One isoleucine stood out in this site: it lay on a strand of the target, a GRAM domain-containing protein from the Asgard group, and its backbone was hydrogen-bonded to the CDR3 loop of a nanobody binder.

Target sequence: MFKKKSKIILEKFPEEDIIKKQVGANCFGQESKGLRQIRGNGVLILTDEELFFEYWVPEREIHIPIKSINAIEKTKWHLKKTKGRPLLKVNYFNDEGEEDSIAWWVNDVQEWVNVLERKILSS

Starting nanobody: QVQLQESGGGLVQAGGSLRLSCTASGRTDITYRVGWFRQAPGKEREFVATVLFINGNMDYADSVKGRFTISRDNAKNTVYLQMNSLKPEDTAVYYCAAQTSVVGKGSEYFDYWGQGTQVTVSS

The two are predicted to dock like this:
Amino acid sequence: MFKKKSKIILEKFPEEDIIKKQVGANCFGQESKGLRQIRGNGVLILTDEELFFEYWVPEREIHIPIKSINAIEKTKWHLKKTKGRPLLKVNYFNDEGEEDSIAWWVNDVQEWVNVLERKILSS
Amino acid sequence: QVQLQESGGGLVQAGGSLRLSCTASGRTDITYRVGWFRQAPGKEREFVATVLFINGNMDYADSVKGRFTISRDNAKNTVYLQMNSLKPEDTAVYYCAAQTSVVGKGSEYFDYWGQGTQVTVSS
Repeated sequence: MFKKKSKIILEKFPEEDIIKKQVGANCFGQESKGLRQIRGNGVLILTDEELFFEYWVPEREIHIPIKSINAIEKTKWHLKKTKGRPLLKVNYFNDEGEEDSIAWWVNDVQEWVNVLERKILSS
Repeated sequence: QVQLQESGGGLVQAGGSLRLSCTASGRTDITYRVGWFRQAPGKEREFVATVLFINGNMDYADSVKGRFTISRDNAKNTVYLQMNSLKPEDTAVYYCAAQTSVVGKGSEYFDYWGQGTQVTVSS
């Protein structure tokens, strides 16, 4: 459990800006980076402006602007990997205008879908 | 409840053009994605193009990229499909469909469907 790393990550955002968070979210990787990625744990944070994820190790940040998100999905598989439970999948357009996707295991996928959808539809 | 009405289908020679229209009525305020699907005799219904109303993102099937253009007129609650350089393989019934969320992308996530309009491309 990476309590100190997670605290540092969360402190990057004012508490009032955080709509939803999960410490210990498991990222399955970005489709654009290929199939040989391994899953990594970190912190998933939703704000008014972005869906943000940072790995505990290596310390790598992923920023997905809300306005770039095209669709939300629940899926059991991403990049040929699974945990046997539904994953939160997000389809988005990257900075180059190309479609990409990313998925996480999170504690309550349906709650994440509901909150994220409300943010997307209100932006 | 959303009602969709297609128009603009017909018979055209290969190389020709047609413009399909899809006019929406009813609860158009909850319609976030509109798309065109087509079904040829004896084949499964297939995706053609979509537009997401929130950010204007457009998606096309590979088979129609560069030939078909989806567009929207918000004042008329109408989505258009401009079909250029038509081929006999484009012969199908074309359906307009509407999605009332951003969760999911496949045809099974489209809740409202028009009756379809026949497009026939002769050689």

Numbering runs sequentially along each chain, without an antibody scheme. All structures and outcomes here were computed, and no affinity was measured.

That isoleucine, Ile72, paired with the binder's Val102 and Gly104. The binder's Arg33 hydrogen-bonded to the target's Asn70, while CDR2 reached from the target's Phe93 to the helical Ile120 and Leu121. Each mutant was built on, and compared with, the best design so far, the incumbent.

## Positions 57 and 105

N57F and K105L together improved predicted binding, and both were kept. In CDR2, Asn57 had touched only the target's Phe93, whereas the broader phenylalanine also covered Ser68 and Asn70. In CDR3, Leu105 still lay against the target's Ala71 but gave up lysine's salt bridge to Glu99. The binder's Val103 also reached the target's Glu117. This mutant alone could not divide the credit between the mutations.

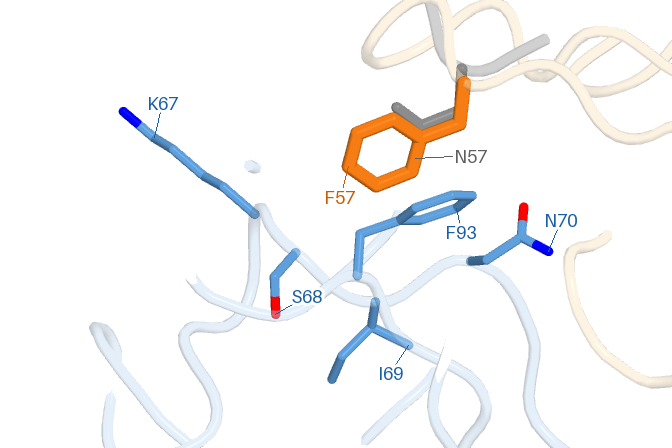
N57F beside the target's Ser68, Asn70 and Phe93, with the old side chain gray, the new one orange and target residues blue. Only one of the repeated predictions is pictured each time, with dashes for its possible hydrogen bonds; the text follows the consensus of the predictions, so the two can differ.

## Position 55

The N55R mutant was predicted to bind more tightly and became the incumbent. Like asparagine, this CDR2 arginine hydrogen-bonded to the backbone of the target's Lys67, but it also lay against that residue and hydrogen-bonded to Ser123. Its longer reach probably helped. Nearby, the binder's Phe57 picked up the target's Ile69.

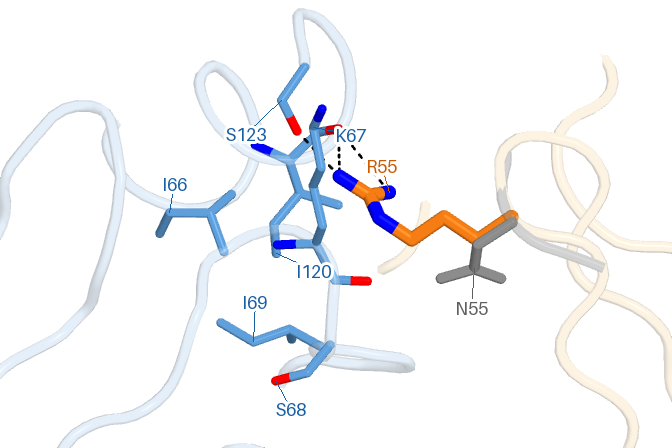
N55R with the target's Lys67, Ile120 and Ser123.

## Positions 54 and 101

Combining I54L with S101V was predicted to be strongly deleterious, so neither was kept. Ile54 in CDR2 had rested on the target's Ile120 and Leu121, and Ser101 in CDR3 had only grazed Glu117. The mutant could not be placed reliably on the target, leaving no new contacts to interpret. Either mutation, or both, could have been responsible.

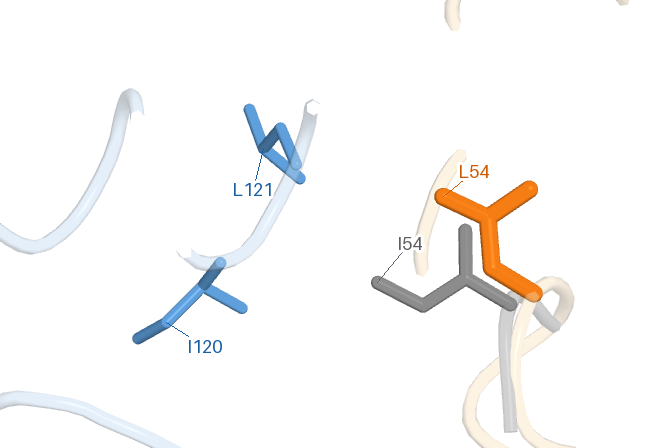
I54L overlaid on the incumbent's pose, near the target's Ile120 and Leu121.

## Position 103

V103I left predicted binding essentially unchanged, and valine stayed. This CDR3 residue had touched the target's Ile72, Val113 and Glu117. Isoleucine retained Val113 and Glu117 but lost Ile72, while the binder's Val102 lost the target's Leu121. The extra carbon apparently fitted without adding anything useful.

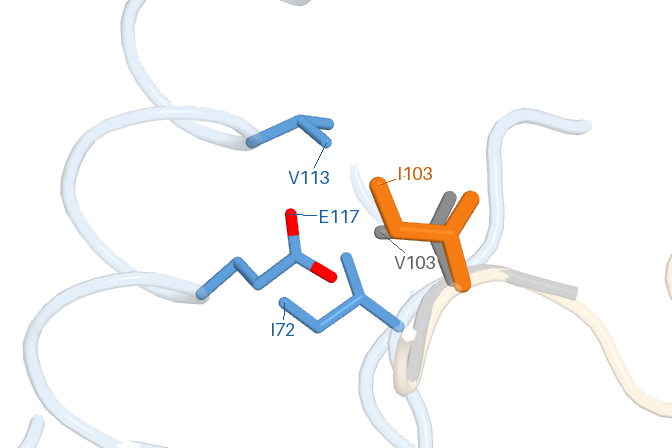
V103I among the target's Ile72, Val113 and Glu117.

## Position 102

V102L was predicted to be neutral and was not adopted. Leucine preserved valine's backbone hydrogen bonds to the target's Ile72 and Glu117, and its packing against Glu117, Ile120 and Leu121, although the binder's Phe57 and Val103 shed some contacts. Main-chain bonds do not require a particular side chain, which may explain the tolerance.

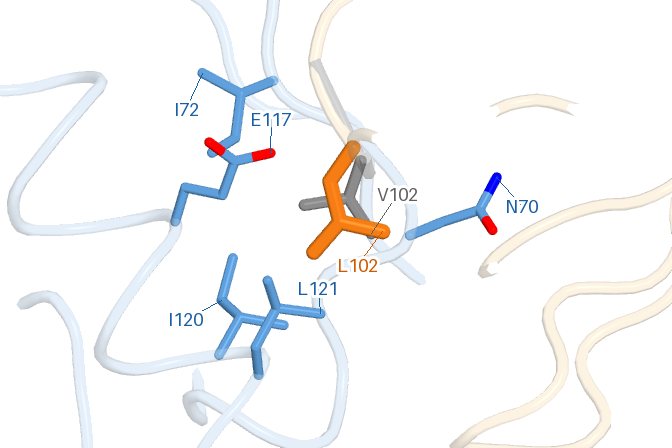
V102L with the target's Ile72, Glu117, Ile120 and Leu121.

## Position 101

With S101G, predicted binding was greatly reduced, and serine was retained. Both residues merely brushed the target's Glu117, and the only loss was between the binder's Val103 and the target's Ile72. The contacts did not explain so large a drop. Serine may have supported the shape of CDR3, which a flexible glycine could loosen.

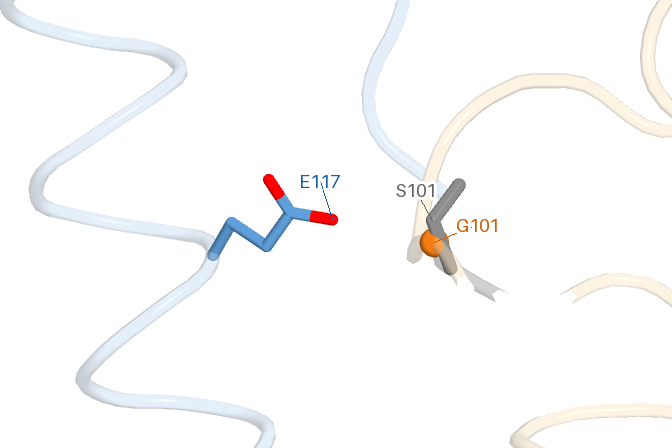
S101G next to the target's Glu117.

## Position 55 again

The R55G mutant was expected to be a much weaker binder and was discarded. Arginine had linked the target's Lys67 and Ser123, while the glycine version yielded no trustworthy bound structure. Losing the side chain plausibly removed an anchor, and may also have made CDR2 more mobile.

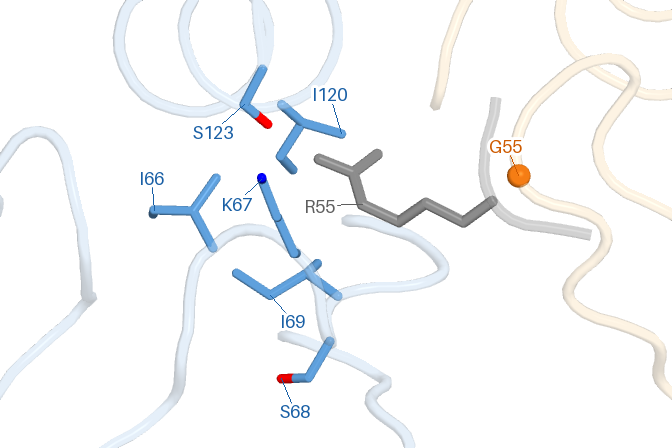
R55G overlaid on the incumbent's pose, near the target's Lys67 and Ser123.

## Position 32

Y32K, in CDR1, was predicted to be beneficial and was carried forward. Lysine leaned on the target's Leu121 as tyrosine had, presumably through its hydrocarbon stem, while the binder's Val102 lost touch with that leucine. No new salt bridge appeared, and the contacts left the gain unexplained.

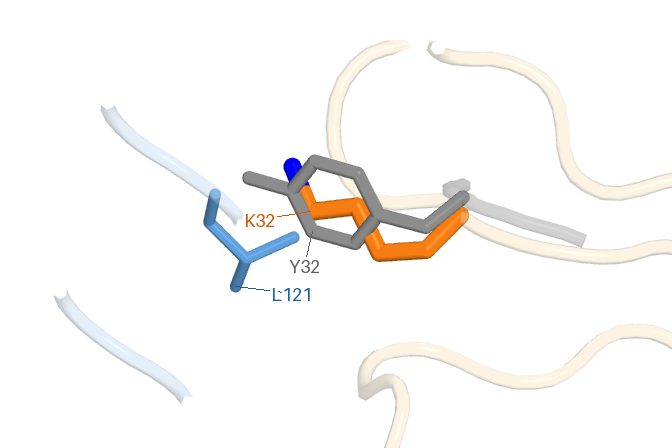
Y32K beside the target's Leu121.

## Position 57 again

The reversion F57N sharply reduced predicted binding, so phenylalanine remained. The ring had spanned the target's Ser68, Ile69, Asn70 and Phe93, but asparagine reached only Phe93. The binder's Leu52 lost the target's Asn70, and Arg55 exchanged a hydrogen bond to the backbone of Ser123 for one to that of Ile69. This isolated the value of Phe57, probably as a broad packing surface, but did not establish whether K105L had helped.

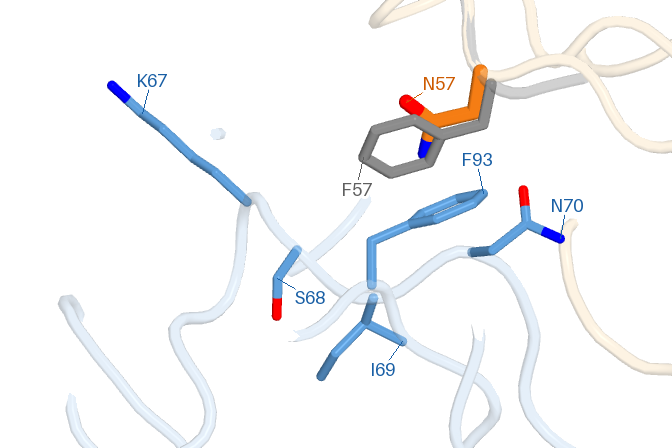
F57N with the target's Ser68, Ile69, Asn70 and Phe93.

## Position 55 reverted

The R55N mutant was predicted to bind more weakly and was set aside. Arginine had hydrogen-bonded to the target's Lys67 and Ser123, whereas asparagine now only skimmed Lys67 and Ile69. The binder's Phe57 gained contact with Lys67, evidently too little to compensate. Reach again seemed to matter.

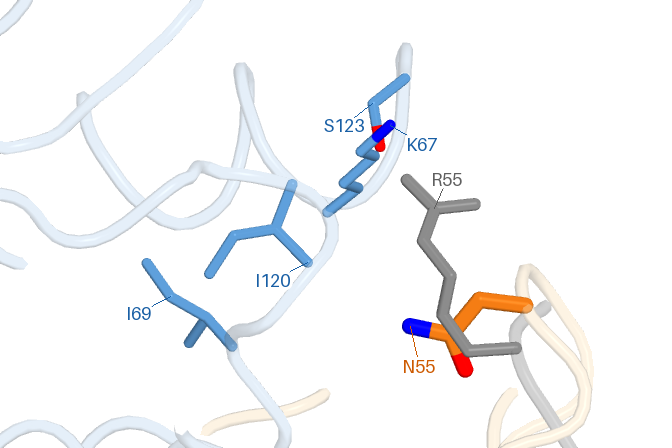
R55N near the target's Lys67, Ile69 and Ser123.

## Ring size at position 57

Predicted binding was reduced by F57W, and the incumbent stood. Tryptophan covered the same target residues as phenylalanine, Ser68, Ile69, Asn70 and Phe93, but the binder's Leu52 lost Asn70. The larger ring thus found no new partner and may have disturbed neighboring packing.

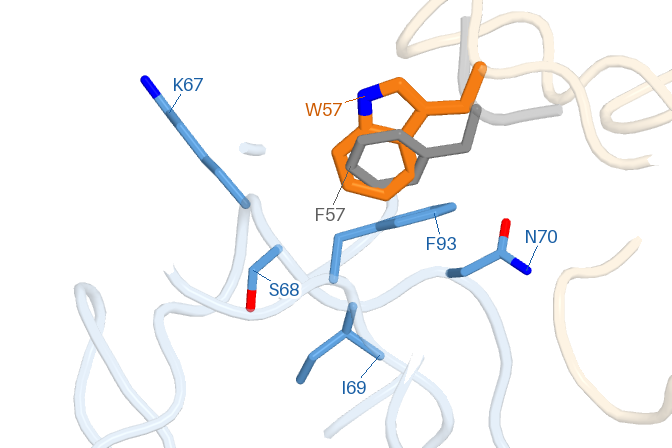
F57W against the target's Ser68, Ile69, Asn70 and Phe93.

## Position 52

L52I, in CDR2, gave what was expected to be a far weaker binder, and leucine stayed. Leucine had sat against the target's Asn70, while isoleucine made only glancing contact with Ile69, Asn70 and Leu121. The binder's Ile54 lost Leu121, and Arg55 lost Ser123. New contacts from the binder's Arg55, Asp59 and Leu105 to the target's Ile120, Asn70 and Asn91, respectively, did not make up for this. Branching closer to the backbone may have shifted the loop.

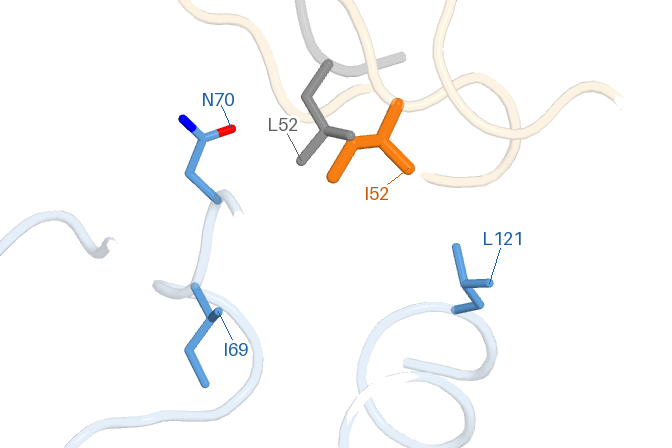
L52I with the target's Ile69, Asn70 and Leu121.

## Position 59

D59T improved predicted binding and joined the incumbent. This CDR2 aspartate had placed a negative charge close to the target's Glu99. Uncharged threonine instead nestled against Glu99 and Phe93, probably both relieving repulsion and adding packing.

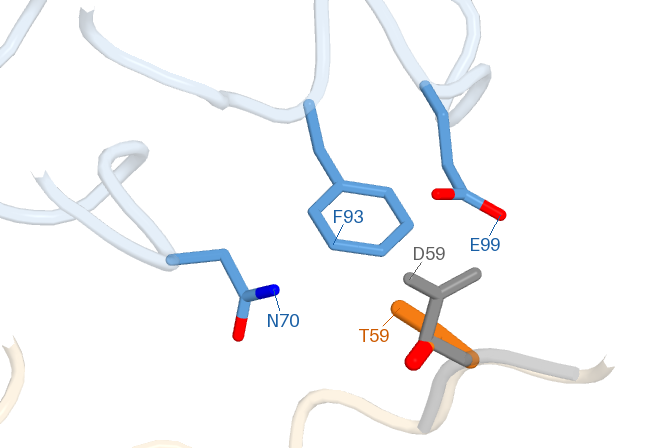
D59T beside the target's Phe93 and Glu99.

## Position 102 again

Predicted binding was about unchanged with V102I, so valine was kept. Isoleucine maintained the backbone hydrogen bonds to the target's Ile72 and Glu117 and the packing on Glu117 and Ile120, and added packing on Ile72. As with leucine, a larger side chain brought no clear advantage.

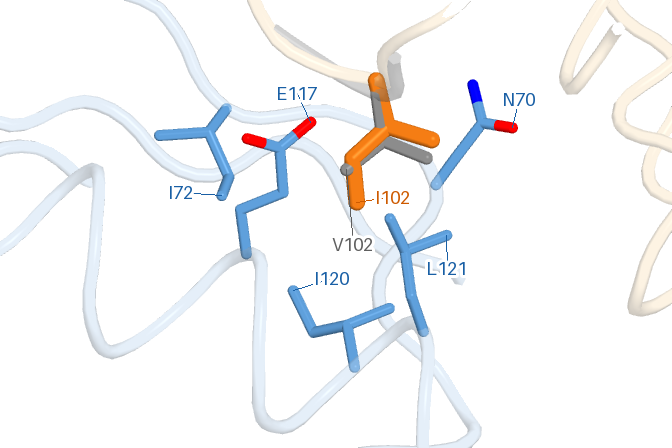
V102I with the target's Ile72, Glu117 and Ile120.

## Positions 55 and 57

R55E together with F57I was predicted to be deleterious, and neither was adopted. Glu55 still touched the target's Lys67, but formed no salt bridge and lacked arginine's hydrogen bonds to Lys67 and Ser123. Ile57 retained the target's Ser68, Asn70 and Phe93 but lost Ile69. Their separate effects could not be resolved.

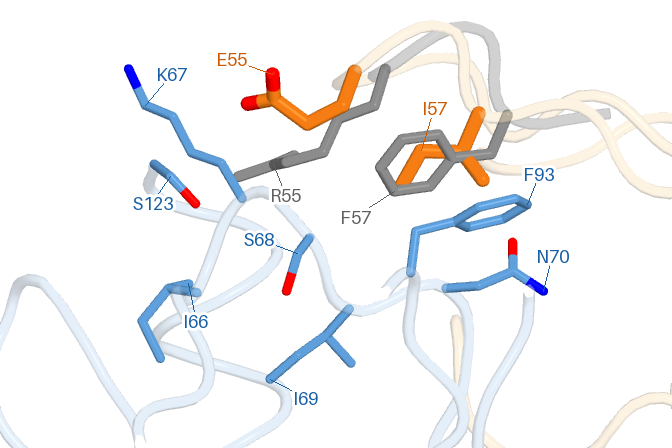
R55E and F57I near the target's Lys67, Ile69, Phe93 and Ser123.

## What the predictions favored

The best design carried Y32K, N55R, N57F, D59T and K105L. It had a confidently modelled interface and was predicted to bind much more tightly than the starting nanobody.

Final sequence: QVQLQESGGGLVQAGGSLRLSCTASGRTDITKRVGWFRQAPGKEREFVATVLFIRGFMTYADSVKGRFTISRDNAKNTVYLQMNSLKPEDTAVYYCAAQTSVVGLGSEYFDYWGQGTQVTVSS

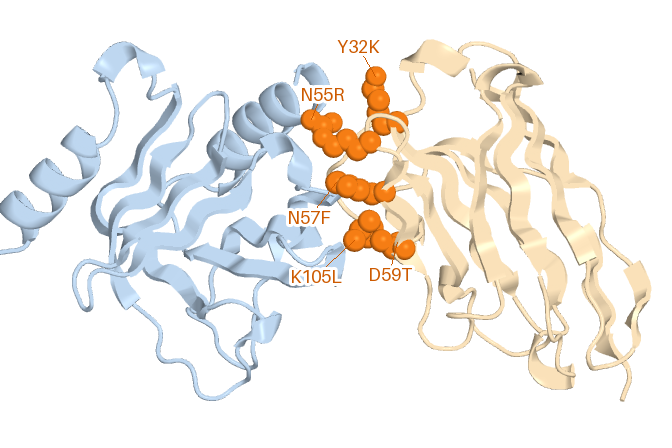
The final complex, with the target pale blue, the binder pale orange and side chains that differ from the start as orange spheres.

The predictions favored a CDR3 whose backbone, at 102 and 104, paired with the target's Ile72. Valine sufficed at 102 and 103, facing the helix around Val113, Glu117 and Ile120. In CDR2 they favored a long hydrogen-bond donor, arginine, at 55 to span the target's Lys67 and Ser123, phenylalanine at 57 over Ser68 to Asn70 and Phe93, and uncharged threonine at 59 beside Glu99. Leucine suited 52, and lysine was preferred to tyrosine at 32. The binder's Arg33, Ile54 and Leu105 also made contact, but were never tested alone.

The choices to avoid, by these predictions, were glycine at 55 or 101, asparagine at 55 or 57, tryptophan at 57, isoleucine at 52, and aspartate at 59, next to the target's own negative charge.